# Side chains at the interface of a minibinder and ureidoglycolate lyase

A tryptophan sits on a strand of ureidoglycolate lyase, its broad ring part of a site that also includes prolines, leucines and charged residues. This enzyme is the target for a series of variants of a 90-residue helical minibinder. However believable they look, the structures and binding effects here are all computed, and none is measured.

The target sequence: MQTLTATPLTPEAFAPFGDVLDVAGAPDKLINQGLCGRFHDRARLDFGAGGRAGISVFDAQPRALPYLLEMVERHPDGSQAFIPMHEHPFLVIVAEDLGTQPGTPRAFITNGAQALNFHRNIWHGVLTPLASPGRFAVIDRIGSTPNLQEYWFDTPWKVQGPR

The starting binder: QRNFTYREVRDYLQRRVRHAREALDRVLSDPEIAGQAPAYARRNLDSLAGFAADNPSLSDESRALIRRVRRSMRREAEEAIRDARERRAR

The predicted pose of the binder on its target:
């Protein structure tokens, strides 16, 4: 069984796959008489032709590390943002696209203060919180297309947490 | 919107069964994760039910095939988990 080690999620490492939303660094603008830092336009949302934005709540059961990664999925017709309604880390898995299938997956773990947005058509693992509650606000496409492709690895990956 | 033929559903299920069987065997062979085997098997079965739910245009014959395959996969997983637990208890 092949092994992946999750590393801390950073905007730099995640940039090929999507956007990290947090309050790291200086805000782009101070608003409300200086009492609010605005971190402007940090997620590139895309809902595609014939789609609209929807907000859903996902209530996911937690998974344990080591985690068995069996498959990845992608949404050809829109981006998908996950905003935790909790302060627990969650596991984030992505893979580069080799055309019709993913490349070797990469694993990240969030720090309890990060949300993210997967860009359109990016291979990613399913929502994987590591503790309860596992609730997330999700912003993605509402539309009539199937908007899902799955890829099942011949051999699952064993995903380990960081040292 | 995609319509799956019966043959496309059958081919998909054959791949899923093969991958599930091989993956479950590897999970059961790794002491660090063997305890996750029942949850893994349950999630795999639920994902097939999810496939059917996400494709409302599937024919009755395709839906029946999915149900039959899920039952067979459940029996096989339960047997494999039981057999592995008996071997480890020795």
């Amino acid at each position: 069984m092949q092994t992946l080690t999750a590393t801390p999620l950073t905007p730099e490492a995640f940039a090929p796959f999507g956007d990290v939303l947090d309050v790291a660094g200086a805000p782009d603008k101070l608003i409300n008489q200086g009492l609010c830092g605005r971190f402007h336009d940090r997620a590139r949302l895309d809902f595609g032709a014939g789609g609209r934005a929807g907000i859903s709540v996902f209530d996911a059961q937690p998974r344990a590390l080591p985690y068995l990664l069996e498959m990845v999925e992608r949404h050809p017709d829109g981006s998908q943002a996950f905003i935790p309604m909790h302060e627990h880390p969650f596991l984030v898995i992505v893979a580069e696209d080799l055309g019709t299938q993913p490349g070797t997956p990469r694993a990240f773990i969030t720090n309890g203060a990060q949300a993210l947005n997967f860009h359109r058509n990016i291979w990613h693992g399913v929502l994987t919180p590591l503790a309860s509650p596992g609730r997330f606000a999700v912003i993605d496409r509402i539309g009539s297309t199937p908007n899902l492709q799955e890829y099942w690895f011949d051999t699952p990956w064993k995903v380990q947490g960081p040292r | 919107q995609r319509n799956f033929t019966y043959r496309e559903v059958r081919d998909y299920l054959q791949r899923r069964v093969r991958h599930a069987r091989e993956a479950l065997d590897r999970v059961l062979s790794d002491p660090e994760i063997a305890g996750q085997a029942p949850a893994y098997a349950r999630r795999n079965l639920d994902s097939l039910a999810g496939f059917a739910a996400d494709n409302p245009s599937l024919s009755d014959e395709s839906r029946a095939l999915i149900r039959r395959v899920r039952r067979s996969m459940r029996r096989e997983a339960e047997e494999a988990i039981r057999d592995a637990r008996e071997r480890r208890a020795r």

Each round compares a variant with the parent, meaning the best design so far.

Round 1. Ile33→Trp enlarges a loop residue of the binder, whose contacts are unknown because the starting design cannot be placed reliably on the target. The predicted effect on binding, judged against the parent, is a reduction. The variant cannot be placed either, so no contact explains the result, and Ile33 stays.

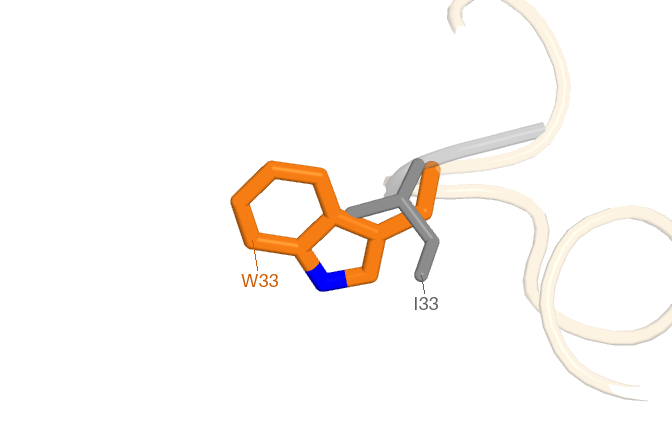
Ile33→Trp, with the old side chain in gray and the new in orange; target residues, blue in close-ups, are too distant to be drawn here. These views use one predicted model apiece and draw its polar contacts as dashes; only those that persist from model to model count as bonds in the text.

Round 2. Gln36→Arg adds a positive charge to the binder's second helix, at a position with no known partner. If we introduce it, we can expect looser binding. The docking remains too uncertain to suggest why, and the substitution is dropped.

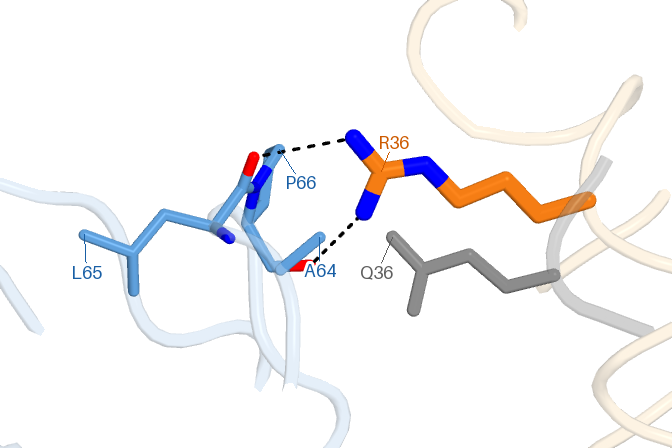
Gln36→Arg beside the target's Ala64, Leu65 and Pro66.

Round 3. Gln36→Leu makes the same position hydrophobic. This variant loses predicted affinity, again without a trustworthy structure to explain it. Glutamine, preferred to both replacements, stays.

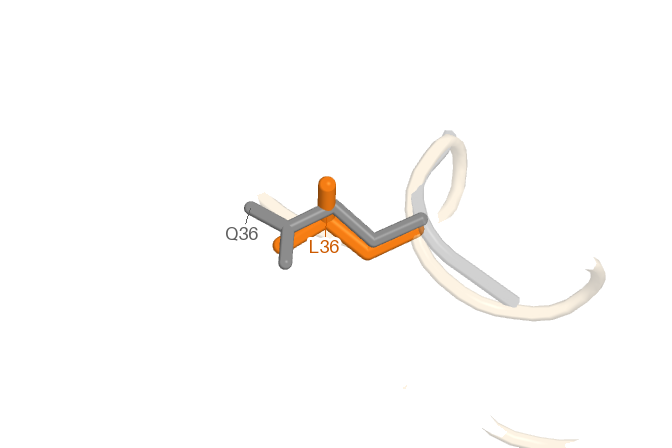
Gln36→Leu, with no target residue near enough to draw.

Round 4. Arg82→Ala trims a long, charged side chain with unknown contacts from the binder's third helix. Per the model, this probably does not alter affinity for the target. The binder's placement is still unresolved, and the parent is kept.

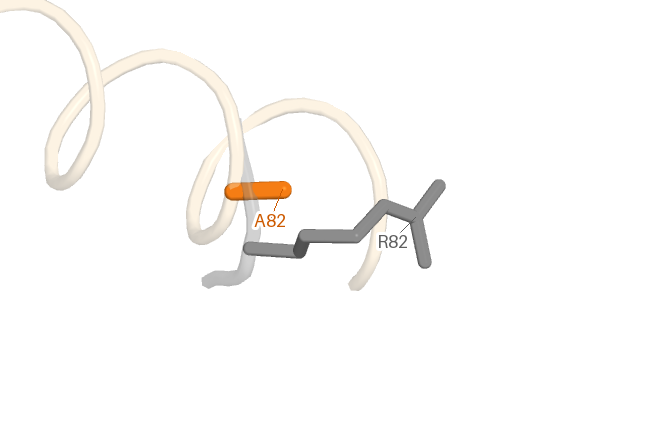
Arg82→Ala, with no target residue near enough to draw.

Round 5. Arg43→Asp reverses a charge on the second helix, where the arginine has no assignable partner. The computed effect on binding is an improvement. The binder now docks in a credible position, with Asp43 forming a salt bridge to the target's Arg63. Attraction has plausibly replaced repulsion between two arginines, and this variant becomes the parent.

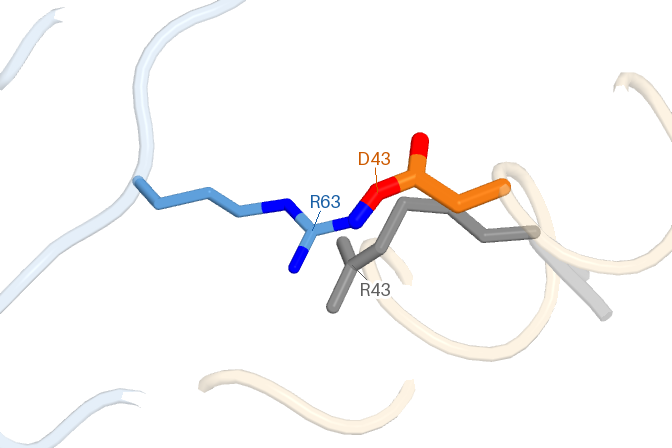
Arg43→Asp beside the target's Arg63.

Round 6. Asp54→Arg makes the opposite reversal farther along that helix, where the aspartate has no consistent contact with the target. With it, the model shows tighter binding. Arg54 lies against the target's Leu148 and pairs with Glu150, so its long stem and positive tip seem to suit a spot that would repel an acid. Elsewhere, binder Asn44 gains a hydrogen bond to target Glu70, and binder Ser47 meets Trp152, the site's tryptophan. The binder's His19, Ile33 and Gln36 ease away from target Trp152, Lys158 and Ala64, respectively. Arg54 is carried forward.

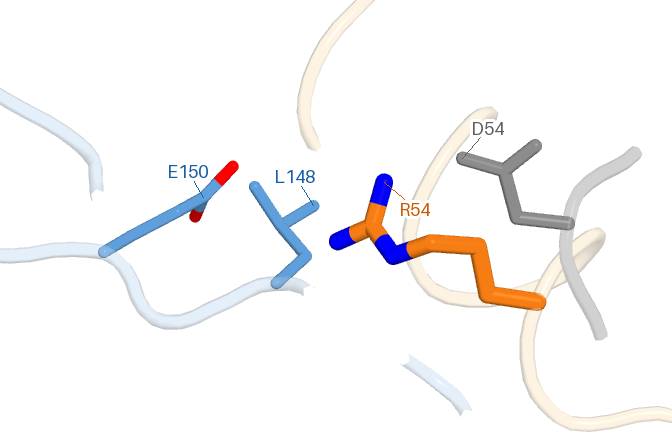
Asp54→Arg beside the target's Leu148 and Glu150.

Round 7. Tyr40→Leu and Ser47→Glu come together on the second helix. Tyr40 rests against the target's Tyr67 and Leu68 and hydrogen-bonds to the Leu68 backbone, while Ser47 touches Trp152. The double variant loses predicted affinity. Leu40 meets target Glu70 instead, and Glu47 stays on Trp152. The binder shifts, picking up some contacts but losing others, including the Asp43 salt bridge. Removing the tyrosine may be the cause, though this round cannot separate the substitutions. Neither is kept.

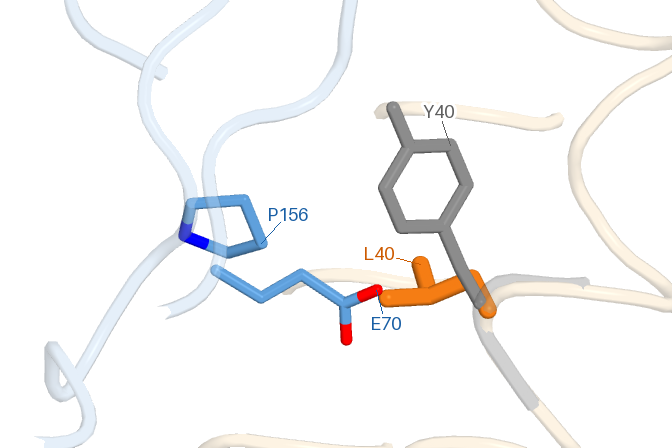
Tyr40→Leu with the target's Glu70 and Pro156.

Round 8. His19→Asp changes a first-helix residue that only grazes the target's Trp152, Phe153 and Asp154. Per the model, it probably lowers affinity, and by a lot. The new carboxylate sits near that of Asp154, making repulsion the likely reason. The binder moves, and its Arg16, Arg26 and Tyr40 lose their respective holds on target Trp152, Pro156 and Tyr67. The parent stands.

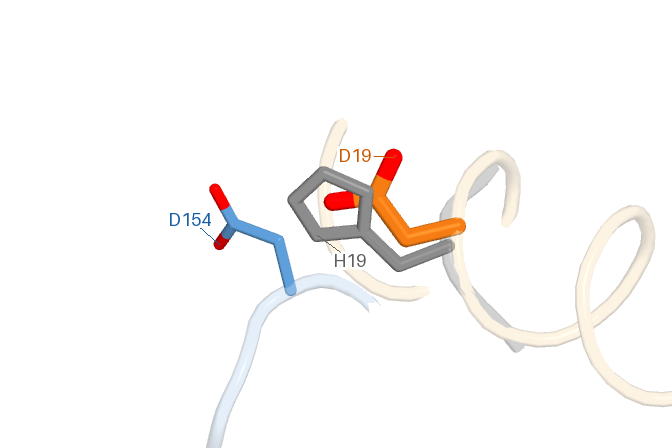
His19→Asp beside the target's Asp154.

Round 9. Arg26→Phe is paired with Gly35→Pro. Arg26, on the first helix, leans on the target's Met1 and Pro156, while Gly35, on the second, has no lasting contact. The predicted effect on binding is a large reduction. Phe26 touches target Met1 and Leu68, Pro35 finds no partner, and binder Ile33 leaves target Pro66, although His19 regains Trp152. Proline may strain the helix, or the ring may be a poor substitute for flexible arginine. Both are discarded.

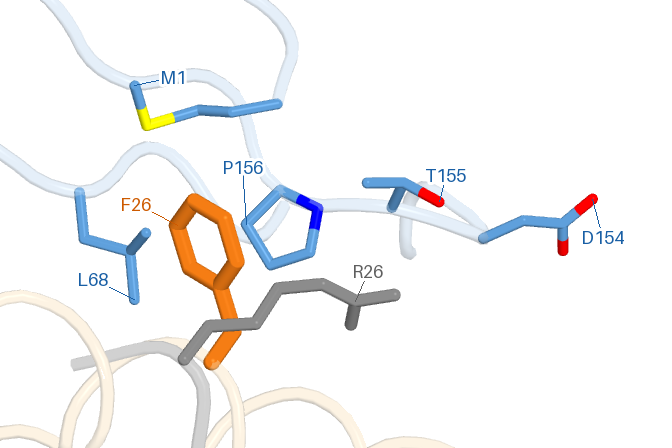
Arg26→Phe with the target's Met1, Leu68, Asp154, Thr155 and Pro156.

Round 10. Ile33→Leu reshapes the loop side chain that nestles against the target's Met1 and Pro66. If we introduce it, we can expect steady binding. Leucine keeps both contacts, and neighboring Glu32 reaches target Lys158. The spot apparently accepts either similarly sized hydrophobic residue, but with no clear gain the parent keeps isoleucine.

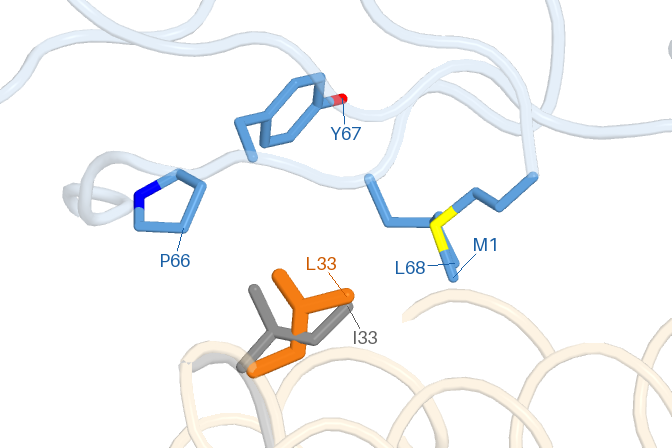
Ile33→Leu with the target's Met1, Pro66, Tyr67 and Leu68.

Round 11. Glu22→Arg accompanies Gln36→Leu. Glu22, on the first helix, just brushes target Asp154, whereas Gln36 hydrogen-bonds to the target backbone at Ala64 and Pro66. The variant loses a great deal of predicted affinity and no longer docks convincingly. Leucine's side chain cannot make those hydrogen bonds, a possible cause consistent with round 3, but Arg22 may contribute too. Neither is retained.

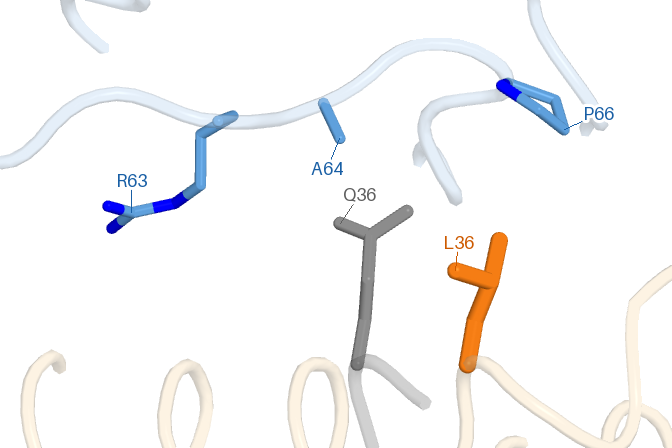
Gln36→Leu with the target's Arg63, Ala64 and Pro66.

Round 12. Tyr40→Leu now comes alone, replacing the ring that lies on the target's Tyr67 and Leu68. Per the model, it probably lowers affinity sharply. No reliable placement survives, which suggests that the interface depends on tyrosine's broad ring, its hydrogen bond to the backbone, or both. Tyr40 stays.

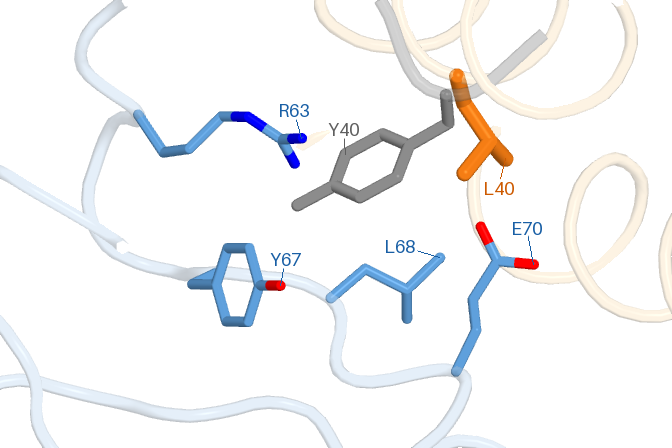
Tyr40→Leu with the target's Arg63, Tyr67, Leu68 and Glu70.

Round 13. Arg26→Ile and Ile33→Lys alter two binder residues that share the target's Met1, with Arg26 also touching Pro156 and Ile33 touching Pro66. The computed effect on binding is a steep reduction, and the new contacts cannot be determined. Lysine may be unwelcome on a nonpolar patch near target Lys158, and isoleucine lacks arginine's reach, but neither effect is isolated. The parent is unchanged.

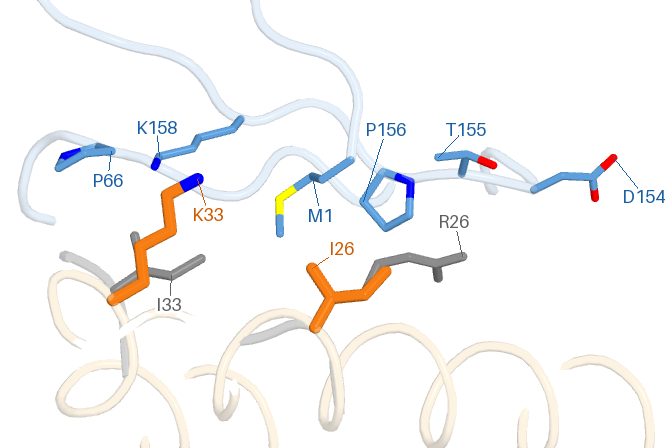
Arg26→Ile and Ile33→Lys with target residues including Met1, Pro66, Pro156 and Lys158.

Round 14. Tyr12→Phe and His19→Leu make the first helix less polar. Tyr12 only skims target Glu150, and His19 lightly touches the stretch from Trp152 to Asp154. With both introduced, the model shows much tighter binding. Phe12 has no regular partner, while Leu19 settles against target Asp154. The binder's Arg15 also gains a salt bridge to Asp154 and a hydrogen bond to the Trp152 backbone. Leucine may help seat the helix so that Arg15 can engage, though the credit belongs to the pair. Both are carried forward.

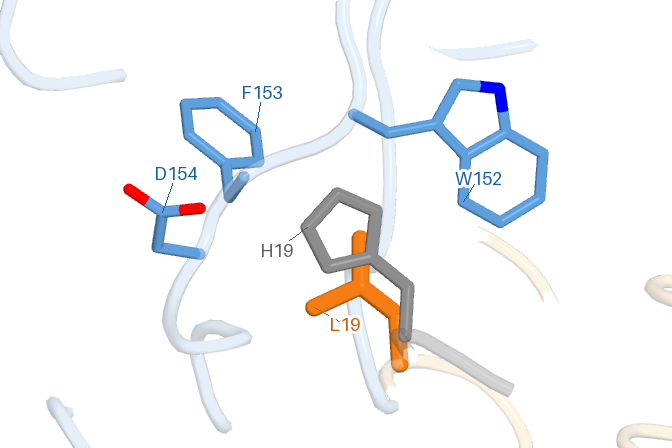
His19→Leu beside the target's Trp152, Phe153 and Asp154.

Round 15. Ile33→Asn and Ser47→Tyr replace binder residues that touch the target's Pro66 and Trp152, respectively. This variant suffers a large loss of predicted affinity, and its position on the target becomes uncertain. Asparagine may be too polar for the proline surface, or tyrosine too bulky beside the tryptophan. Neither is adopted.

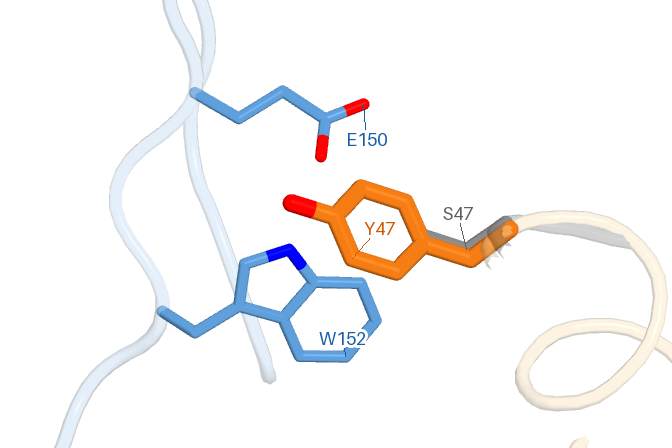
Ser47→Tyr with the target's Glu150 and Trp152.

The best design overall is the round 14 variant, which carries Tyr12→Phe, His19→Leu, Arg43→Asp and Asp54→Arg and is predicted to bind far better than the start.

Its sequence: QRNFTYREVRDFLQRRVRLAREALDRVLSDPEIAGQAPAYARDNLDSLAGFAARNPSLSDESRALIRRVRRSMRREAEEAIRDARERRAR

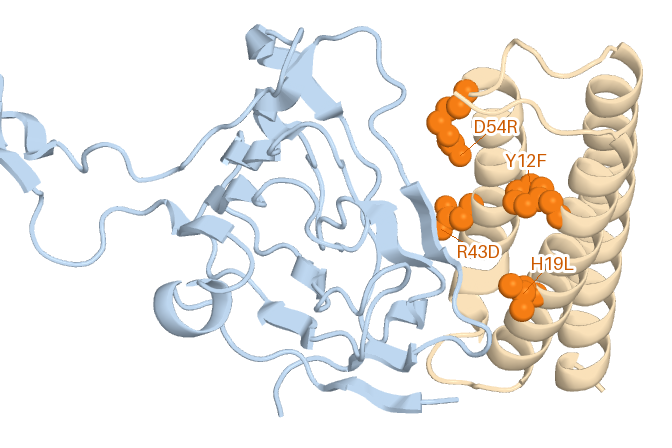
The final complex, with the target in pale blue, the binder in pale orange and the side chains that differ from the start as orange spheres.

## What this target wants

The predictions favor a second helix that complements the target's charges, with an acid at binder position 43 for Arg63 and an arginine at 54 for Glu150 and Leu148. On the same helix, they favor tyrosine at 40 against target Tyr67 and Leu68, and glutamine at 36 to hydrogen-bond to the backbone of Ala64 and Pro66.

The target's Trp152 is surrounded by binder Arg16, Asn44 and the small Ser47. Nearby, the best modelled arrangement has binder Arg15 and Leu19 on target Asp154, though Leu19 is only tested together with Phe12. Binder position 33 suits isoleucine or leucine against target Pro66. The binder's Arg26 spans target Met1 and Pro156, and its loop acids Asp30 and Glu32 pair with Lys158.

The predictions argue against placing like charges opposite the target's Arg63, Glu150 or Asp154, and against trading the binder's hydrogen-bonding Tyr40 or Gln36 for leucine. More tentatively, since the evidence comes from paired substitutions, they disfavor polar residues at binder position 33, hydrophobic ones at 26, proline at 35 and a bulky ring at 47.